# Side-chain replacements in a minibinder for a Lentisphaera sigma factor

Target, a probable extracytoplasmic function alternative sigma factor from Lentisphaera (possibly one domain): MKQTRQTLIARLRDQHDEESWETFAQIYRRYIYVVIRRMNLSHSEAEDLVQEILFKVWNKLPELNYNPHKARFRTWLSTVIKNHVISYIRSSQSHSNKLSKAAEEMNETYSDHEIDEIIRKEWENYISNMAMERIKKSFPGQALKVFEMSLEGKSVAEIAETLNLKENSVYKSKNRVKARLIEEISLLRSDLE

Starting binder, 63 residues: SRRSDDDDADDLSPPARALYTPLLYRAMGPAIIRGEDDDDDVSLTPEELEEAKRQVRAWIAAQ

In silico complex, binder last:
């Protein structure tokens, strides 16, 4: 058996592991906040909903049956976020005058599919940003600039000339950054999904 | 000087560059997550690159 650390999600099943919970909450608070703000809710509303969603997650983690061949944690979390936000929006509309123009426009803006797309796309962005920030520390030289220019579609020859590098060095730097980014995304997804 | 080069990212100020670079990685990251990345190259589509530039221009205009 290989010596492999448990993922963050697996460690959360133990409600006495306060360190893992604090790590999880810090990571997911930011993500959930961004998702809610993309639904055009105010800063104050987003802060309250984030706390309510995190509390739901805390209460449900001991019951969550983690199995890599069944629904992933992220799929379950996405449902919790969506249902909580939909319930909030509907409750706010019911409490205010239903005939108000603002309530009607808000209701027509958020289909289930649109909310699912926001949740999915913001997770992809969040993971990508986290991976990018982590790999920056591994590449203090010009390798990140090489990779950036490659993303822009510049040729190896053009990059080499611009940065005063040999073409082989450009090729190697590009490949090292891409490989590291792929690896980092895989590690983050394994730990957090 | 040459206005036909106003889309060149190398002319961005340091704050604008700091916004632009993460946008490039964000365009690449989702393709990796979905398993849709190119086997041999990492270049963005013209649409992805233009979107990153558009966001930077909007940020500059808001300053």
């Amino acid at each position: 058996m290989k010596q492999t650390r448990q993922t963050l999600i697996a460690r959360l099943r133990d409600q006495h592991d306060e360190e893992s919970w604090e790590t999880f909450a810090q990571i997911y608070r930011r993500y959930i906040y961004v998702v809610i703000r993309r639904m055009n809710l105010s800063h104050s509303e987003a802060e309250d909903l984030v706390q309510e969603i995190l509390f739901k997650v805390w209460n449900k983690l001991p019951e969550l049956n983690y199995n890599p061949h069944k629904a992933r944690f992220r799929t379950w979390l996405s449902t919790v976020i969506k249902n909580h936000v939909i319930s909030y929006i509907r409750s706010s509309q019911s409490h205010s005058n239903k005939l108000s123009k603002a309530a009607e426009e808000m209701n027509e803006t958020y289909s289930d599919h649109e909310i699912d797309e926001i949740i999915r796309k913001e997770w992809e962005n969040y993971i990508s940003n986290m991976a990018m920030e982590r790999i920056k520390k591994s590449f203090p030289g010009q390798a990140l600039k090489v990779f950036e220019m490659s993303l822009e579609g510049k040729s190896v020859a053009e990059i080499a000339e611009t940065l005063n590098l040999k073409e082989n060095s450009v090729y190697k730097s590009k490949n090292r950054v891409k490989a590291r980014l792929i690896e980092e995304i895989s590690l983050l997804r394994s730990d957090l999904e | 000087s040459r206005r036909s080069d106003d889309d060149d990212a190398d002319d961005l100020s340091p704050p604008a560059r700091a916004l632009y670079t993460p946008l490039l990685y964000r365009a690449m990251g989702p393709a990796i997550i979905r398993g849709e990345d190119d086997d041999d190259d990492v270049s963005l589509t013209p649409e992805e690159l233009e979107e990153a530039k558009r966001q930077v221009r909007a940020w500059i205009a808001a300053q």

The site is mostly helical. The target offers hydrophobic residues, including Met132, Phe147, Leu151, Leu181 and Ile185, alongside acidic Glu124, Glu148 and Glu152 and basic Lys154, Lys174 and Lys178. The binder meets them mainly with helix 2 and the following loop.

Every structure and binding effect here comes from prediction, not measurement. Each trial makes replacements in the binder and is compared with the parent sequence, the best design so far.

## Trial 1: Asp39Pro

Problem: Predict the consequence of Asp39Pro for target engagement.

Solution: Probably stronger engagement, and Pro39 is carried forward. This loop position only grazes the target before and after, and binder Arg34 and Asp41 lose salt bridges, so the contacts do not explain the gain. Proline may help by restricting the loop's shape.

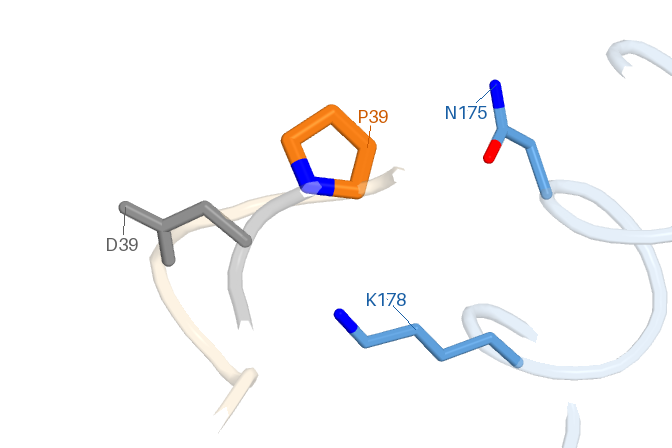
Asp39Pro beside target Asn175 and Lys178, with the old side chain gray, the new one orange and target residues blue. Throughout, dashed lines are the polar contacts of just the one model drawn; the discussion ignores those that don't recur across predictions.

## Trial 2: Asp10Gln and Arg17His

Problem: Would Asp10Gln with Arg17His strengthen the binder's grip?

Solution: No, the predicted grip weakens, and the parent sequence stays. Asp10 in helix 1 forms a salt bridge with target Lys154, and Arg17 in helix 2 with Glu148. The variant cannot be placed reliably, but two largely neutral replacements would give up both charge pairs.

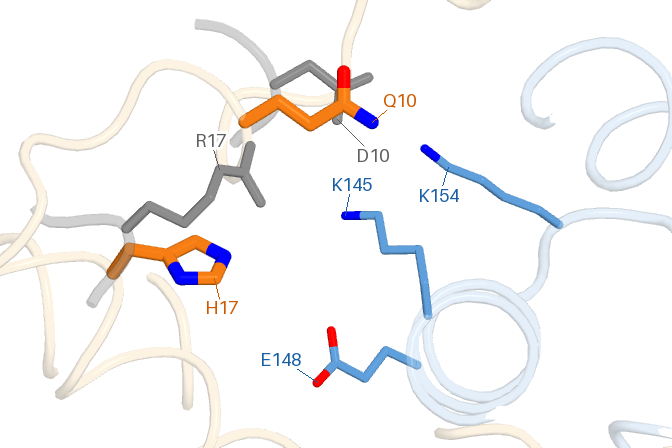
Asp10Gln and Arg17His with target Lys145, Glu148 and Lys154.

## Trial 3: Arg17Asp and Asp38Ser

Problem: Can you tell whether Arg17Asp with Asp38Ser damages the interface?

Solution: Yes, binding likely suffers badly. No dependable pose emerges. Aspartate at 17 could repel target Glu148, arginine's partner, while serine might disturb the loop where Asp38 makes a backbone hydrogen bond with target Lys178.

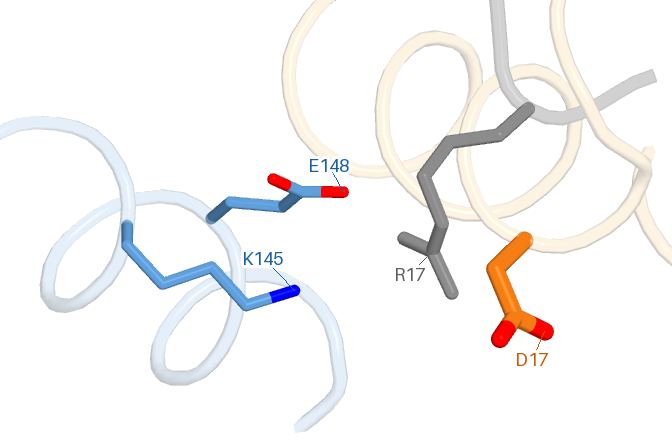
Arg17Asp with target Lys145 and Glu148.

## Trial 4: Ala27Ser and Gly29Lys

Problem: Is the Ala27Ser, Gly29Lys variant an upgrade or a downgrade?

Solution: A large predicted downgrade, with an uncertain pose. In helix 2, Ala27 brushes target Asn125, and Gly29 lies by Glu124, Asn125 and Ser128. Light contact need not mean spare room: lysine may not fit here, although the serine could also contribute.

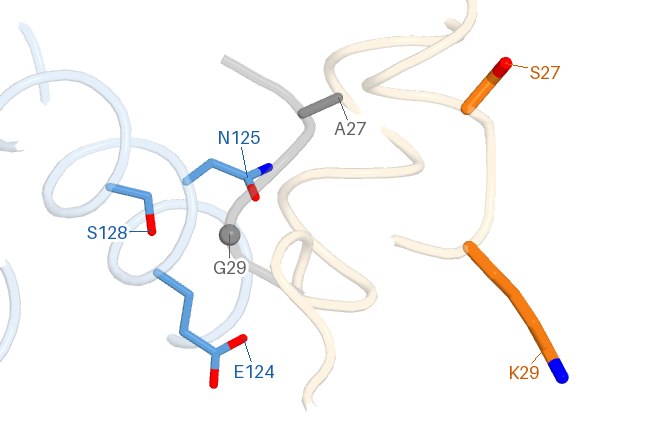
Ala27Ser and Gly29Lys with target Glu124, Asn125 and Ser128.

## Trial 5: Met28Glu and Pro30Val

Problem: What do Met28Glu and Pro30Val do to engagement?

Solution: Probably much stronger engagement, and both are carried forward. Glu28 gives up methionine's contacts with target Ser128 and Met132, still rests against Leu151 and Leu181, and adds a salt bridge to Lys178. Where proline made only light contact, Val30 packs against target Glu124 and makes a backbone hydrogen bond with Ser128. Elsewhere, binder Pro22 reaches target Met132. Either the new charge pair or removing a proline from helix 2 could explain the gain.

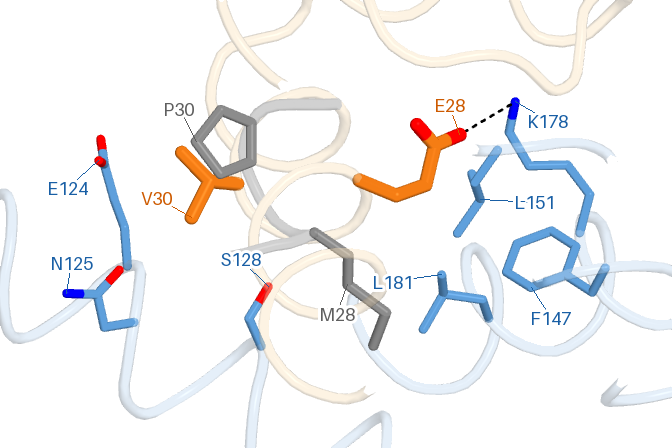
Met28Glu and Pro30Val with target Glu124, Ser128, Leu151, Lys178 and Leu181.

## Trial 6: Glu28Ile and Leu44Lys

Problem: Would Glu28Ile with Leu44Lys tighten the grip?

Solution: No, the modelled grip is far weaker. Ile28 touches target Phe147 and Leu151 but cannot form the Lys178 salt bridge. In the loop, Leu44 packs against target Leu151 and hydrogen-bonds to it backbone to backbone; Lys44 holds no lasting contact. Both losses may matter.

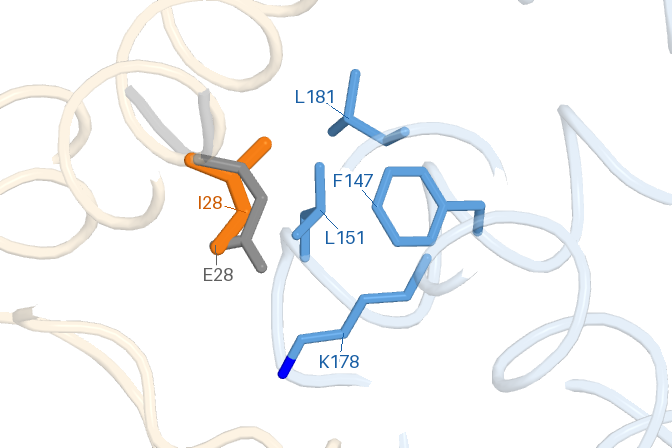
Glu28Ile with target Phe147, Leu151, Lys178 and Leu181.

## Trial 7: Arg26Glu, Asp37Thr and Ser43Ala

Problem: Do Arg26Glu, Asp37Thr and Ser43Ala damage the interface?

Solution: Yes, binding likely suffers greatly, and the binder's placement is uncertain. The variant reverses the charge of Arg26, which lies against target Asn125, and removes the acid that pairs Asp37 with target Lys178. Ser43 only skims the target. No replacement can be blamed alone.

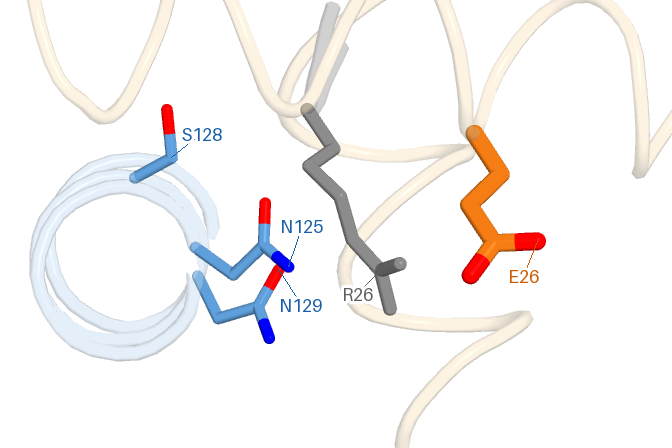
Arg26Glu with target Asn125, Ser128 and Asn129.

## Trial 8: Arg17Leu, Tyr25Trp and Asp38Leu

Problem: Are Arg17Leu, Tyr25Trp and Asp38Leu together an upgrade or a downgrade?

Solution: A steep predicted downgrade, without a trustworthy pose. Tyr25 nestles among target Met132, Ile135, Phe147 and Glu148 and hydrogen-bonds to the Leu144 backbone. Tryptophan is bulkier and lacks that hydroxyl. Leucine at 17 cannot make arginine's salt bridges to target Glu148 and Glu152, and leucine at 38 may unsettle the loop.

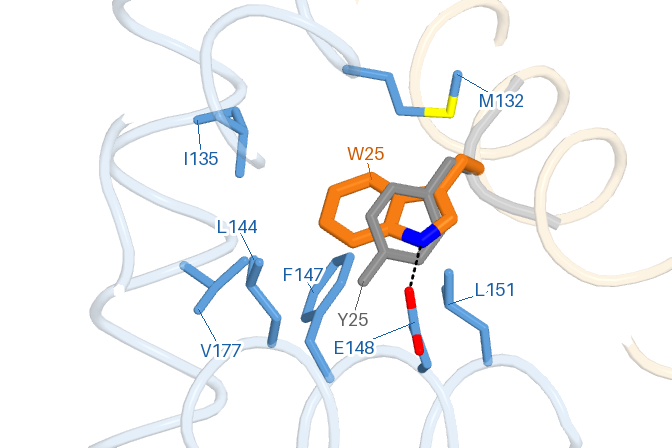
Tyr25Trp with target Met132, Ile135, Leu144, Phe147 and Glu148.

## Trial 9: Ile32Val, Ile33Val and Asp41Glu

Problem: Predict how Ile32Val, Ile33Val and Asp41Glu affect engagement.

Solution: Probably far weaker engagement, with no reliable pose. In helix 2, Ile32 covers target Leu181, Ile182 and Ile185, while Ile33 meets Glu124, Ile127, Ile185 and Arg189. Shorter valines could leave gaps. Glu41 might also alter the loop's backbone hydrogen bond with target Lys178.

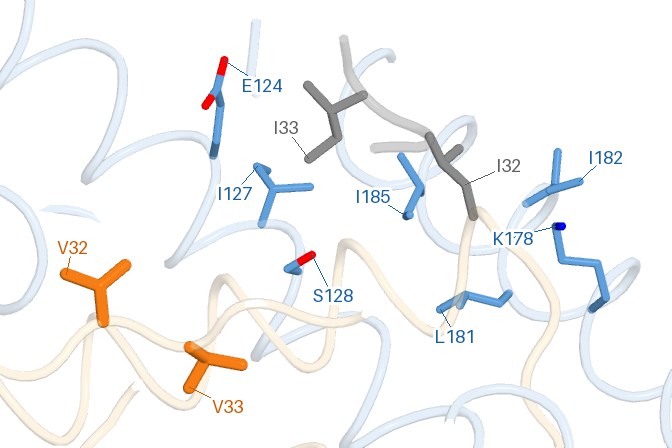
Ile32Val and Ile33Val with target Ile127, Leu181, Ile182 and Ile185.

## Trial 10: Val30Thr and Val42Phe

Problem: Would Val30Thr with Val42Phe strengthen the grip?

Solution: No, predicted binding stays roughly where it was, and the parent sequence remains. Thr30 loosens valine's contacts with target Glu124 and Ser128. In the loop, Phe42 keeps target Phe147, Lys174 and Lys178 but trades Ser150 and Leu151 for Asn175. New hydrogen bonds from binder Tyr20 and Arg26 may offset the losses.

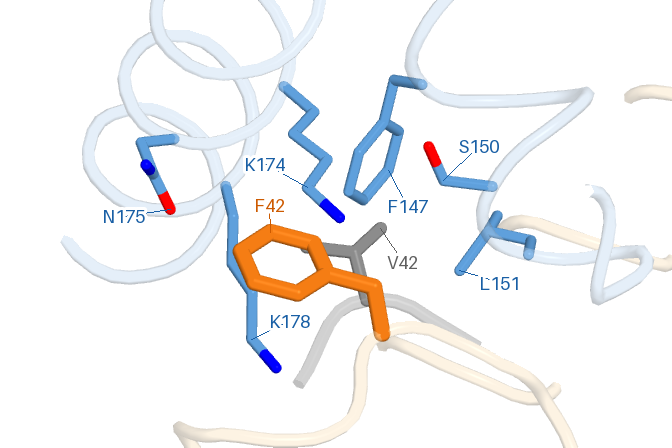
Val42Phe with target Phe147, Leu151, Lys174, Asn175 and Lys178.

## Trial 11: Thr21Ile and Val42Gly

Problem: Can you tell whether Thr21Ile with Val42Gly harms the interface?

Solution: Binding likely holds, and neither replacement is kept. Ile21 in helix 2 stays against target Glu148 without threonine's hydrogen bond. Gly42 gives up valine's packing and only brushes target Ser150, Leu151 and Lys178. Valine's many contacts apparently count for little, unless isoleucine compensates.

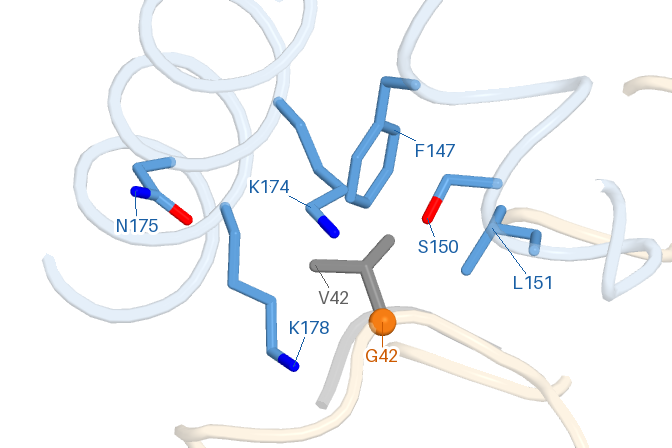
Val42Gly with target Phe147, Ser150, Leu151 and Lys178.

## Trial 12: Thr21Val

Problem: Is Thr21Val an upgrade or a downgrade?

Solution: Neither; a predicted sideways move, so Thr21 stays. Valine keeps threonine's shape and its packing against target Glu148 but lacks the hydroxyl. This lone replacement suggests that the hydrogen bond is dispensable.

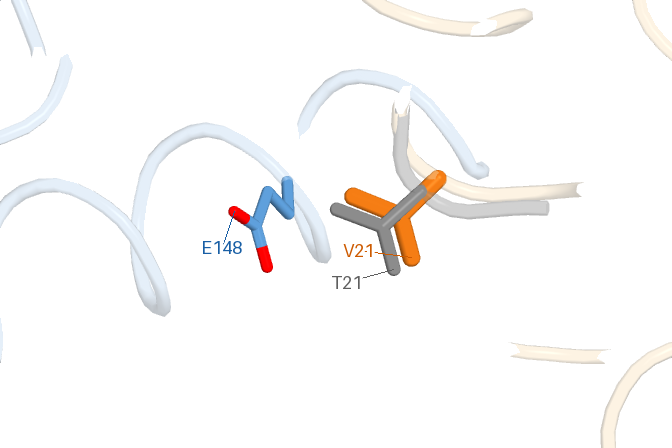
Thr21Val with target Glu148.

## Trial 13: Pro22Phe, Val42Met and Leu49Tyr

Problem: What do Pro22Phe, Val42Met and Leu49Tyr do to engagement?

Solution: Probably weaker engagement. Phe22 still meets target Met132, but the binder shifts. Met42 leaves valine's partners for target Ile182, Tyr49 in helix 3 loses leucine's contact with Glu152, and binder Asp10 parts from target Lys154. The added bulk may force the move.

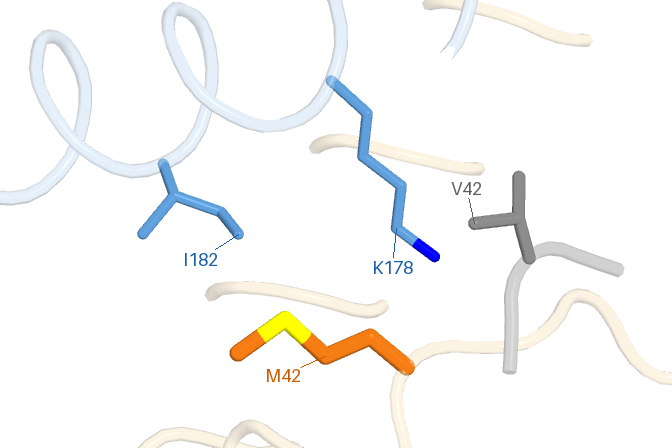
Val42Met with target Lys178 and Ile182.

## Trial 14: Arg26Phe, Arg34Tyr and Pro39Glu

Problem: Would Arg26Phe, Arg34Tyr and Pro39Glu improve the grip?

Solution: No, the computed grip is much weaker and the pose unresolved. Phenylalanine may suit polar target Asn125 less well than arginine does, and tyrosine cannot make Arg34's salt bridge to Glu124. Glu39 also removes the proline that helps in trial 1.

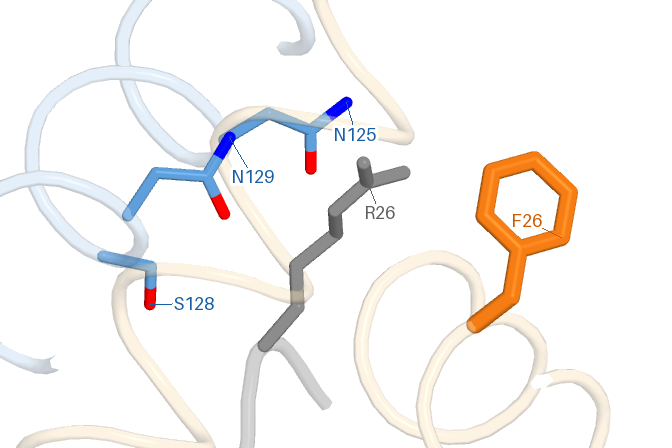
Arg26Phe with target Asn125, Ser128 and Asn129.

## Trial 15: Leu19His, Val30Ser and Asp37Tyr

Problem: Do Leu19His, Val30Ser and Asp37Tyr damage the interface?

Solution: No, they likely benefit binding, and all are carried forward. Ser30 exchanges the backbone hydrogen bond with target Ser128 for a hydrogen bond to Glu124, a natural partner for a hydroxyl. Tyr37 gives up the Lys178 salt bridge to pack against that lysine and target Ile182. Binder Arg26 gains a hydrogen bond to target Asn129, while position 19 has no steady contact either way. The credit cannot be divided.

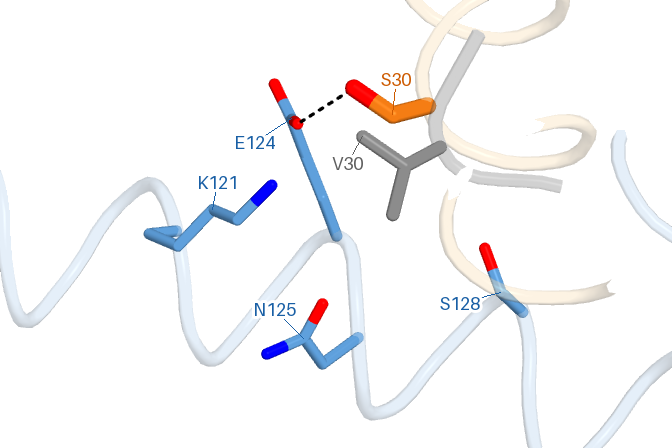
Val30Ser with target Lys121, Glu124, Asn125 and Ser128.

## Trial 16: Leu24Ile

Problem: Is Leu24Ile an upgrade or a downgrade?

Solution: A large predicted downgrade, leaving the pose in doubt. Leu24 in helix 2 lies against target Glu152. Isoleucine is the same size but branches nearer the backbone, which may spoil the fit or strain the helix.

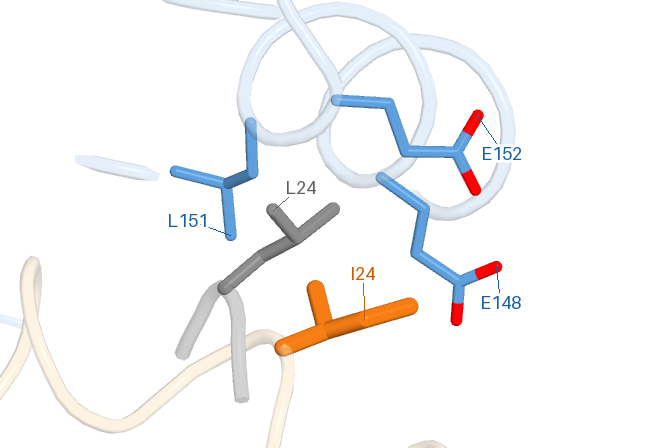
Leu24Ile with target Glu148, Leu151 and Glu152.

## Trial 17: Glu28Ile and Ser43Asp

Problem: Predict the consequence of Glu28Ile with Ser43Asp.

Solution: Probably weaker engagement. Asp43 turns a light loop contact into a hydrogen bond with target Ser150 and a salt bridge with Lys174. However, Ile28 keeps target Leu151 but loses the Lys178 salt bridge, and binder Leu44 loses its backbone hydrogen bond to Leu151. Trial 6 shares both losses, suggesting that at least one matters.

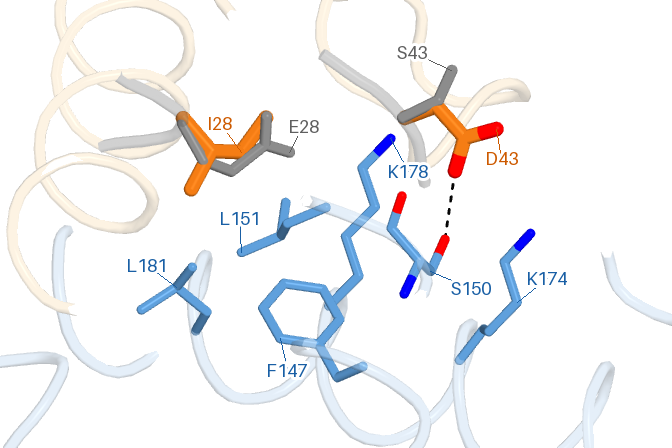
Glu28Ile and Ser43Asp with target Ser150, Leu151, Lys174 and Lys178.

## What this target wants from a binder

The best design comes from trial 15: SRRSDDDDADDLSPPARAHYTPLLYRAEGSAIIRGEYDPDDVSLTPEELEEAKRQVRAWIAAQ

It carries Leu19His, Met28Glu, Pro30Ser, Asp37Tyr and Asp39Pro. Its modelled interface is confident, and its predicted binding is far better than the starting binder's.

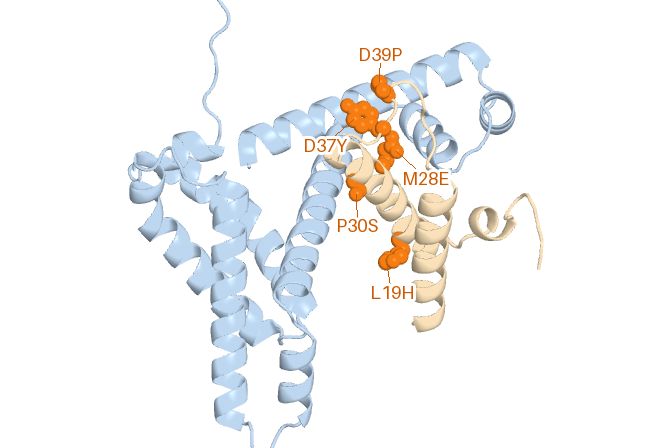
The final complex, with the target pale blue, the binder pale orange and side chains that differ from the start as orange spheres.

The predictions favor a closely fitted helix 2: leucine at 24, Tyr25 against target Met132, Ile135 and Phe147, Ile32 against Leu181, Ile182 and Ile185, and Ile33 against Ile127. Around it they favor complementary polar groups, pairing binder Asp10 with Lys154, Arg17 with Glu152, Arg26 with Asn129, Glu28 with Lys178 and Ser30 with Glu124. In the loop they favor proline at 39, a ring at 37 against target Lys178 and Ile182, and Leu44 against Leu151. Positions 21 and 42 appear more tolerant.

The predictions argue against isoleucine at 24 and, less directly, against bulk at 29, shorter side chains at 32 and 33, and losing the charges at 17, 26 or 28. Only the effects of Asp39Pro, Thr21Val and Leu24Ile are isolated; the other preferences are inferred from combined replacements.